# Mutations in an antibody Fv against a sigma 54 modulation protein

The starting design is an antibody Fv that sits across the β-strands of its target, the sigma 54 modulation protein / S30EA ribosomal protein from Planctomycetota. All structures and changes in binding described here are predicted, not measured.

Target: MDWQIRGLNISLSKPLKKHTESKLIAPLRKFKNAVNKVVIRFQDADLANHHSEVSAKALVILSNGRVIEIEQTNRNYYDAINQLADRIKLNVSKNLNKQRDKQRRASTRRVGNLFKRRSSN

Starting design: VH: QVQLVQSGAEVKKPGSSVKVSCKASGDTNSDLYVSWVRQAPGQGLEWMGGILADNGVTNYAPKFQDTVTITADKSTNTVYMEMRSLRSEDTAVYYCASTDIEWGFFDALEPWGQGTLVTVSS VL: QSALTQPASVSGSPGQSITISCTGTSSDVERYESVSWYQQHPGKAPKLMIFDNSKRASGVSNRFSGSKSGNTASLTISGLQVEDEADYYCSSRTQNILNWVFGGGTKLTVL

Folding the sequences together gives this model.
């Protein structure tokens, strides 16, 4: 699993990088066979408008070519990445469960067709 | 900063194939997603497919899935688009364009190659 | 057919403002979260003008602005100049894969 953490027009502190690795990257390592690449982008709001909102955006590229993209805003980067991490983990798990359910349904359908042929013949 | 340079114009007969190259130069250490986009004369832009250069993951628009193959050669920083079973309606300018996914530009196509004219005529 | 609908043409006089719309029309509509805009002069490759709905690409005049509301993205050109006469395309990524779609394009005429 390859990963990158970037700031768009901001400097990332070492503590924020480490927090992002711990909160988001490390939990995704258990999906290393299904997750090909993770890119995280932090971005600041225009301070001239007295908005103190920031955002964290993640792009997760799965080995099957599917992509999960989520943007989370908050008043500070730590809360943004904490919420983003929870949403990414949920969406990765949902995507992998969908794939397992399709495989189980395809296997069940094949078994059902074989049984139906025996019954009807 | 990445630059994309494409192979020269080609004239093909219907039923043949064409292979267009797109060479990346400059800062090529970043993982690039390289797209192919065509434009028939007087027509709009049409996305055909793309490839993630480092691992070869490909995506195709459904229209091109059976006739187009996109490949990458990391040793030369070159991406190829091969179109088979050419028809006269495949006459177009073919562009490559990149997305620097490592810098979080997930929807931007920049830079673009100069374009390659492929003419299909009998 | 494109999942992104643009008007075929728009026109304006020098100094005016014009707006080009880009509206999603497919089941992928909720995935038009990030729209980009391209300018193309005749015989040239497209040039990125706006990305991420509203961010100007490097070297693009502040006369160009982008916005998005619901299913509709907009490119606005203020202080219209003759050099702005070109074709304009919106683009967005298809949901859950690295596939792009383009709008049909809009020819801008400066009268």
């Amino acid at each position: 699993m390859d990963w990158q953490i970037r700031g768009l027009n901001i400097s990332l502190s070492k503590p924020l990088k480490k927090h992002t690795e711990s909160k988001l990257i490390a939990p995704l390592r258990k999906f290393k066979n299904a997750v090909n690449k993770v890119v995280i982008r932090f971005q600041d709001a225009d301070l001239a408008n007295h908005h103190s909102e920031v955002s964290a955006k993640a792009l997760v590229i799965l080995s099957n070519g599917r992509v999960i993209e989520i943007e989370q805003t908050n008043r500070n980067y730590y809360d943004a990445i904490n919420q983003l991490a929870d949403r990414i983990k949920l969406n990765v798990s949902k995507n992998l469960n969908k794939q397992r359910d399709k495989q189980r349904r395809a296997s069940t359908r094949r078994v059902g067709n074989l049984f139906k042929r025996r019954s009807s013949n | 900063q990445v630059q994309l340079v494409q192979s020269g114009a080609e004239v093909k007969k219907p039923g043949s194939s064409v292979k267009v190259s797109c060479k990346a130069s400059g800062d090529t250490n970043s993982d690039l997603y390289v797209s192919w986009v065509r434009q028939a004369p007087g027509q709009g832009l049409e996305w055909m497919g793309g490839i993630l250069a480092d691992n070869g993951v490909t995506n195709y628009a459904p229209k091109f899935q059976d006739t187009v193959t996109i490949t990458a050669d990391k040793s030369t920083n070159t991406v190829y688009m091969e179109m088979r079973s050419l028809r006269s309606e495949d006459t177009a300018v073919y562009y490559c364009a990149s997305t620097d996914i490592e810098w979080g530009f997930f929807d931007a196509l920049e830079p673009w190659g100069q374009g390659t004219l492929v003419t299909v005529s009998s | 057919q494109s999942a992104l609908t643009q008007p075929a043409s728009v026109s304006g006089s020098p100094g005016q403002s014009i707006t080009i719309s880009c509206t999603g029309t497919s089941s992928d509509v909720e995935r038009y979260e990030s729209v980009s805009w391209y300018q193309q002069h005749p015989g040239k490759a497209p040039k990125l003008m706006i990305f991420d709905n509203s961010k100007r690409a490097s070297g693009v005049s502040n006369r160009f602005s982008g916005s998005k509301s619901g299913n509709t993205a907009s490119l606005t050109i203020s202080g219209l100049q003759v050099e702005d006469e070109a074709d304009y395309y919106c683009s967005s990524r298809t949901q859950n894969i690295l596939n792009w779609v383009f709008g049909g394009g809009t020819k801008l005429t400066v009268l």

Binder residues carry the prefix H: (heavy chain) or L: (light chain), and target residues carry none. Numbering is sequential along each chain.

CDR-H3 reaches from Gln4, Arg6 and Leu8 across to Val39 and Leu59. CDR-H2 lies by Asn36 and Ile61, while CDR-L3 pairs with the backbone of Val67. Salt bridges join H:Asp31 and H:Glu102 to Lys37, L:Asp52 to Arg41, and L:Arg93 to Glu69. Each design is made from, and compared with, the best so far, called the parent.

Design 1 carries L:K55R+L:L98Y. In the parent, L:Lys55 of CDR-L2 grazes Gln43, and L:Leu98 of CDR-L3 rests against Ile61 and Val67. The pair weakens predicted binding and is dropped. The variant cannot be placed reliably, so its contacts are unknown. Tyrosine may be too bulky for this aliphatic patch, although its effect is not isolated.

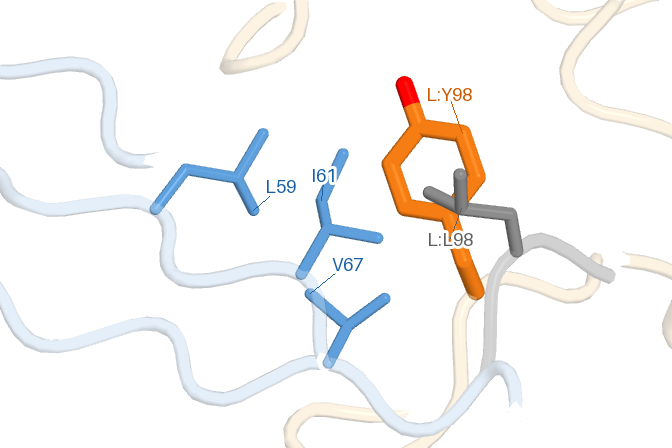
L:L98Y beside Leu59, Ile61 and Val67, with the old side chain gray, the new one orange and target residues blue. Dashes in these pictures mark polar contacts in a single prediction; some don't hold up in repeat predictions, and the text doesn't count them.

Design 2 carries H:D31V+H:F105P. H:Asp31 of CDR-H1 forms a salt bridge with Lys37, and H:Phe105 of CDR-H3 lies against Leu8. The variant is predicted to bind about as well as the parent, which stays. H:Val31 still contacts Lys37, while H:Pro105 only brushes Arg41. In a shifted pose, Lys37 also loses its bridge to H:Glu102 but gains one to H:Asp54. This and new hydrogen bonds to Gly65 and Arg41 may offset the losses.

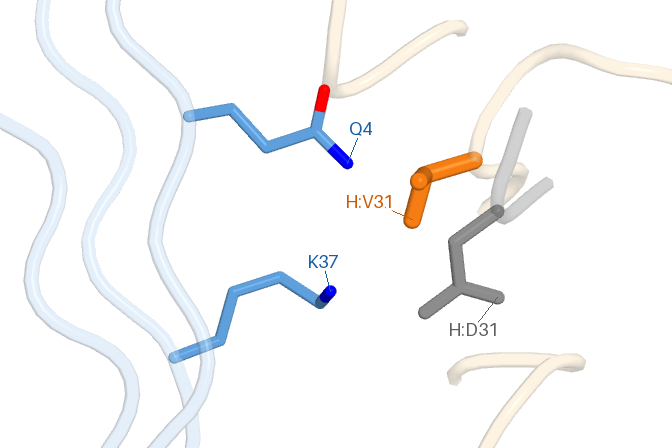
H:D31V with Gln4 and Lys37.

Design 3 carries H:V57I+H:G104P. H:Val57 of CDR-H2 lightly touches Ser63 and Gly65, and the backbone of H:Gly104 in CDR-H3 hydrogen-bonds to Arg41. The computed verdict is essentially unchanged binding, and neither mutation is kept. H:Ile57 meets Asn36 and Ser63, and H:Pro104 trades the hydrogen bond for contact with Leu8. The pose moves and H:Phe106 leaves Val39 and Lys57, so gains and losses plausibly cancel.

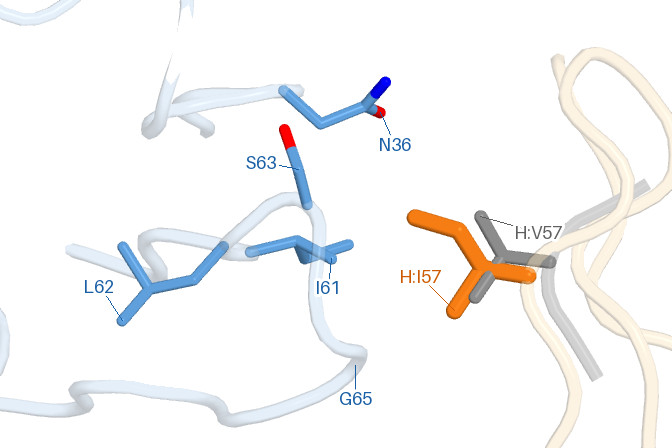
H:V57I with Asn36, Ser63 and Gly65.

Design 4 carries H:F106Y+L:L98V. H:Phe106 of CDR-H3 nestles among Val39, Lys57, Leu59 and Glu69, while L:Leu98 covers Ile61 and Val67. Together these mutations greatly weaken predicted binding and are discarded. No dependable pose emerges. The added hydroxyl may be costly to bury, or the shorter valine may cover its patch poorly.

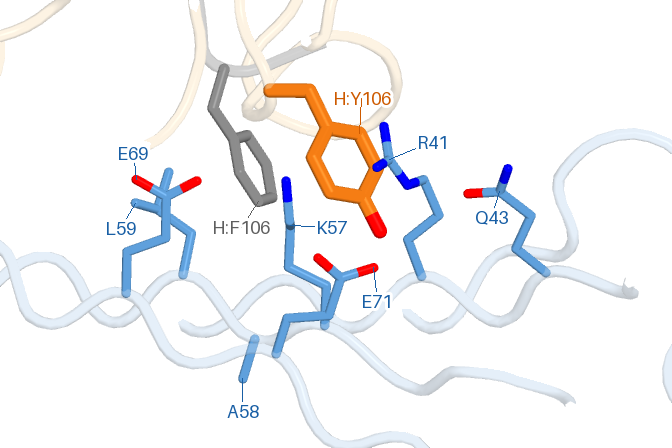
H:F106Y, overlaid on the parent's pose, near Lys57, Leu59 and Glu69.

Design 5 carries H:L52V+L:L98F. Both leucines, in CDR-H2 and CDR-L3, contact Ile61, and L:Leu98 also meets Val67. The variant is modelled as a far weaker binder, so the parent stands. Its placement is too uncertain to give contacts. Shortening one side chain and enlarging the other could spoil the fit around Ile61.

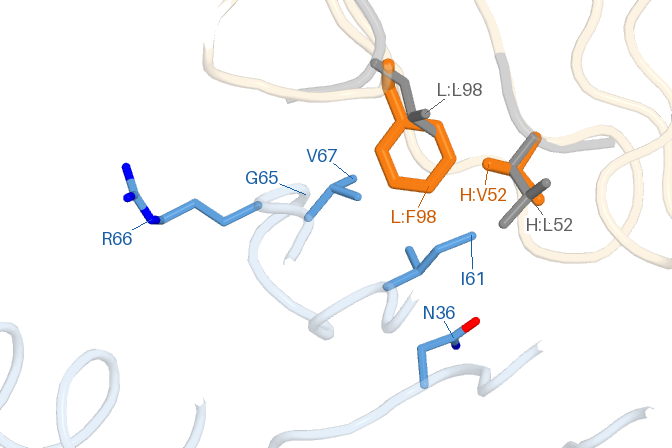
H:L52V+L:L98F, overlaid on the parent's pose, near Asn36, Ile61 and Val67.

Design 6 carries H:D54S+H:F106L. H:Asp54 of CDR-H2 has no consistent target contact, whereas H:Phe106 touches Val39, Lys57, Leu59 and Glu69. The verdict is improved predicted binding, and this design becomes the parent. H:Ser54 likewise has no steady partner, and H:Leu106 retains Leu59 and Glu69. As the pose shifts, H:Trp103 reaches Leu8, H:Asn55 settles against Asn36, and H:Glu102 moves away from the like charge of Asp2. The smaller leucine may let the loops seat better, though the serine could also contribute.

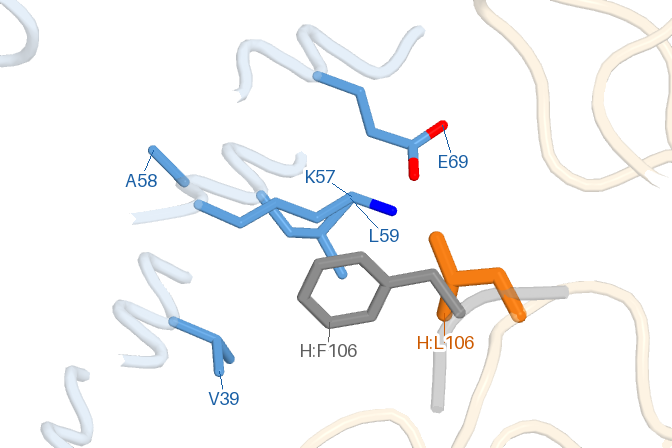
H:F106L with Val39, Lys57, Leu59 and Glu69.

Design 7 carries H:V57L+L:N96G. H:Val57 now rests on Asn36, and L:Asn96 of CDR-L3 shares a backbone hydrogen bond with Val67. The pair strengthens predicted binding and is carried forward. H:Leu57 skims Asn36, Ile61, Leu62 and Ser63, while H:Asn55 loses its packing against Asn36. L:Gly96 keeps the Val67 bond and adds one from its backbone to Arg66. Glycine's flexibility may help the loop follow this strand, but the gain belongs to the pair.

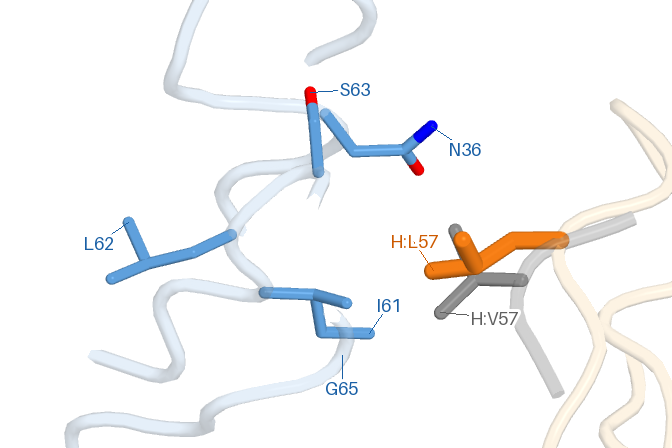
H:V57L with Asn36, Ile61, Leu62 and Ser63.

Design 8 carries H:G104S+H:E110D, both in CDR-H3. H:Gly104 bonds to Arg41 through its backbone, and H:Glu110 makes no lasting contact. The variant is expected to be about as effective a binder as the parent and is not adopted. H:Ser104 merely grazes Arg41, and H:Asp110 remains unengaged. H:Phe105 gains Val39, Arg41 and Lys57, perhaps compensating for the lost hydrogen bond and for H:Leu106 leaving Glu69.

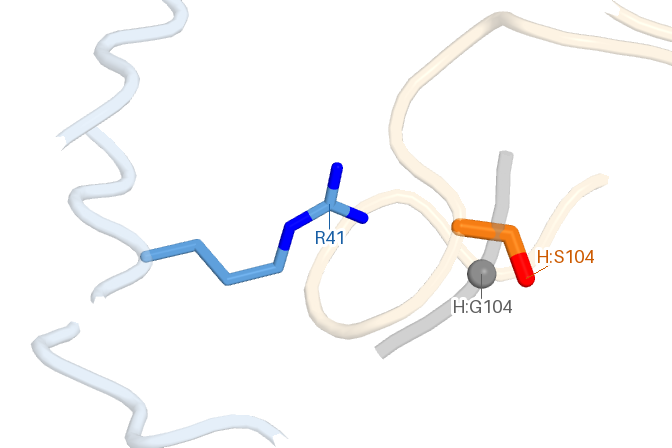
H:G104S beside Arg41.

Design 9 carries H:F105W+L:G96E. In the parent, H:Phe105 only brushes Arg41, and the L:Gly96 backbone bonds to Arg66 and Val67. The computed verdict is reduced binding, so the parent is retained. The larger ring of H:Trp105 adds no contact, and L:Glu96 keeps only the Val67 bond, forming no salt bridge with Arg66. Lost backbone freedom or unused bulk may be responsible.

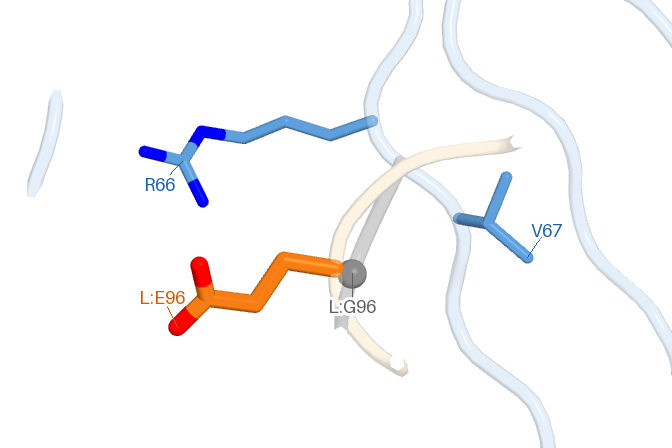
L:G96E with Arg66 and Val67.

Design 10 carries H:W103D+L:L98W. H:Trp103 of CDR-H3 lies over Arg6 and Leu8, and L:Leu98 sits on Val67. These mutations sharply weaken predicted binding and are dropped. In an altered pose, H:Asp103 scarcely reaches Arg6 despite its opposite charge. L:Trp98 contacts Ile61, Gly65 and Val67 and hydrogen-bonds to the Gly65 backbone. Losing the broad ring in CDR-H3 may outweigh these gains, or the new ring may push the Fv out of place.

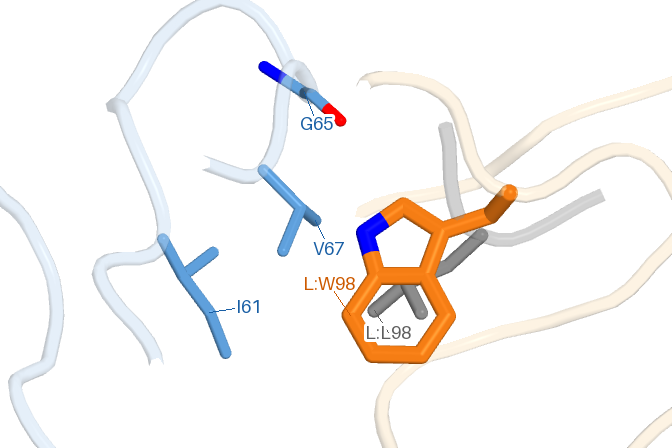
L:L98W with Ile61, Gly65 and Val67.

Design 11 carries H:N55T+L:L98I. H:Asn55 of CDR-H2 hydrogen-bonds to Asn36, and L:Leu98 contacts Val67. The variant is predicted to be a stronger binder and becomes the parent. H:Thr55 keeps the hydrogen bond and also presses against Asn36, while L:Ile98 stays on Val67. In CDR-H3, H:Ile101 gains Val39, H:Glu102 packs against Arg6, the Arg41 bond passes from H:Gly104 to H:Trp103, and H:Leu106 leaves Glu69. Either β-branched residue may refine the fit while preserving the original chemistry.

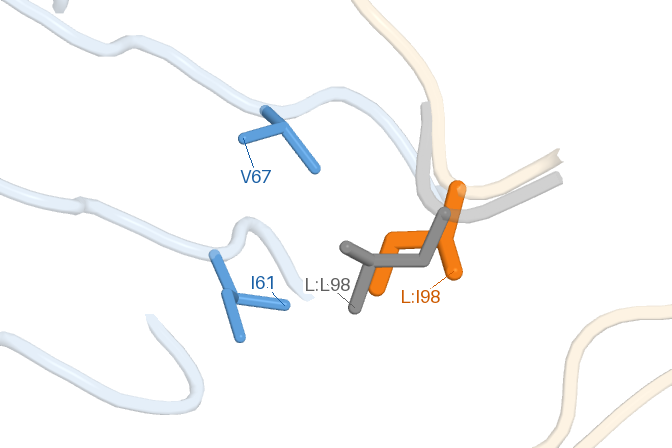
L:L98I with Ile61 and Val67.

Design 12 carries H:I101L+L:I97K. H:Ile101 of CDR-H3 lies against Lys37 and Val39, and L:Ile97 of CDR-L3 skims Gly65, Arg66 and Val67. The verdict is reduced predicted binding, and the parent stays. H:Leu101 makes only glancing contact with Val39, Leu59 and Ile61, L:Lys97 brings a positive charge near Arg66, and H:Trp103 loses Arg6. Looser packing and charge repulsion are both plausible causes.

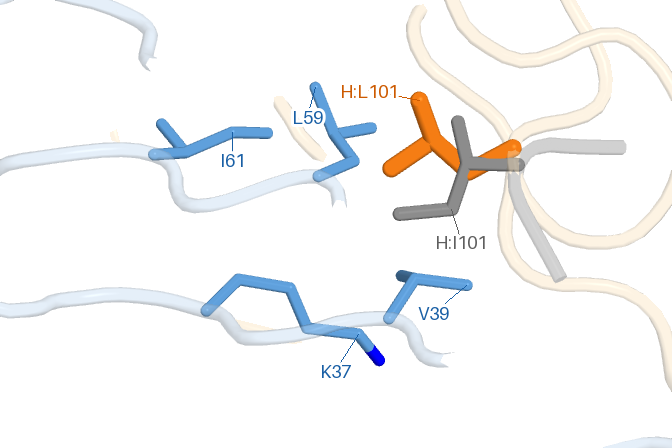
H:I101L with Lys37, Val39, Leu59 and Ile61.

Design 13 carries H:T55S+H:L106I. H:Thr55 both bonds to and leans on Asn36, and H:Leu106 rests on Leu59. The pair weakens modelled binding and is not kept. H:Ile106 contacts Leu59 and Glu69, but H:Ser55 hardly meets Asn36. Despite some new packing elsewhere, H:Leu52, H:Leu57 and H:Ile101 lose Lys37, Asn36 and Val39, respectively, and H:Glu102 approaches Asp2. Threonine's methyl group may help seat CDR-H2, although isoleucine's different branching could also disturb the fit.

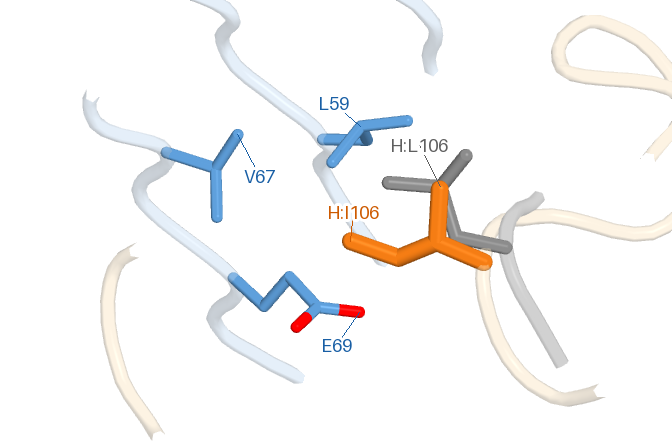
H:L106I with Leu59, Val67 and Glu69.

Design 14 carries H:L52V+H:F105M. In this parent, H:Leu52 contacts Lys37, and H:Phe105 spreads over Val39, Arg41, Lys57, Ala58 and Leu59. The variant is predicted to be a weaker binder and is set aside. H:Val52 just grazes Ile61, and H:Met105 retains only Lys57. Both replacements cover less of the target, which probably explains the decline.

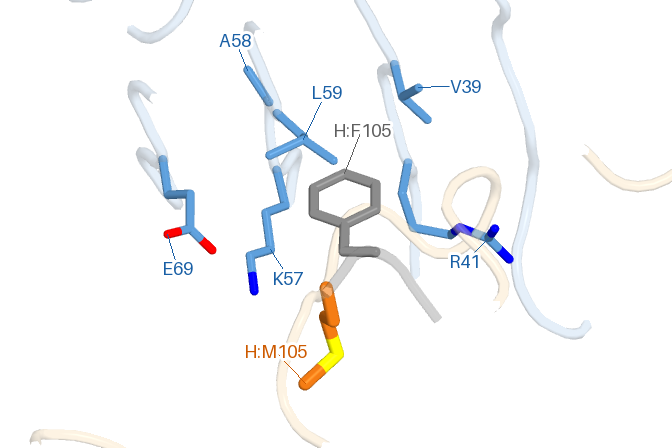
H:F105M with Val39, Arg41, Lys57, Ala58 and Leu59.

The best design overall is design 11, which carries H:D54S+H:N55T+H:V57L+H:F106L+L:N96G+L:L98I. It is predicted to bind far better than the starting design, and its interface is modelled with confidence.

Final design: VH: QVQLVQSGAEVKKPGSSVKVSCKASGDTNSDLYVSWVRQAPGQGLEWMGGILASTGLTNYAPKFQDTVTITADKSTNTVYMEMRSLRSEDTAVYYCASTDIEWGFLDALEPWGQGTLVTVSS VL: QSALTQPASVSGSPGQSITISCTGTSSDVERYESVSWYQQHPGKAPKLMIFDNSKRASGVSNRFSGSKSGNTASLTISGLQVEDEADYYCSSRTQGIINWVFGGGTKLTVL

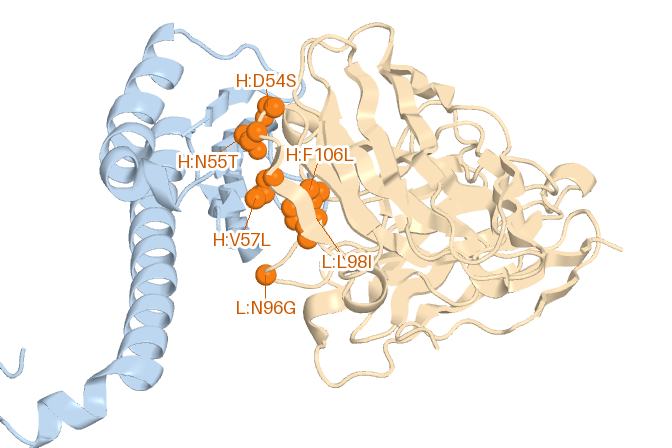
The final complex, with the target pale blue, the binder pale orange and side chains that differ from the start as orange spheres.

The predictions favor a largely hydrophobic CDR-H3 laid across the target's strands: H:Ile101 on Lys37 and Val39, the broad ring of H:Trp103 over Arg6 to Leu8, H:Phe105 between Val39 and Leu59, and H:Leu106 on Leu59. In CDR-H2 they favor leucines at H:52 and H:57, and a threonine at H:55 that both hydrogen-bonds to and packs against Asn36. In CDR-L3 they favor glycine at L:96 for backbone pairing with Val67, and isoleucine or leucine at L:98 to cover that residue's side chain. Salt bridges from H:Asp31 to Lys37, H:Glu102 to Arg6 and L:Arg93 to Glu69 flank this core, although H:Asp31 and H:Asp107 sit near the like charges of Asp2 and Glu69. H:104 appears tolerant of substitution.

Because the mutations come in pairs, each single-position preference is an inference. With that limit, the predictions argue against aromatics or valine at L:98, shorter side chains at H:52 and H:55, giving up the H:Trp103 ring, and placing positive charge beside Arg66. Even leucine and isoleucine should not be assumed interchangeable on this surface.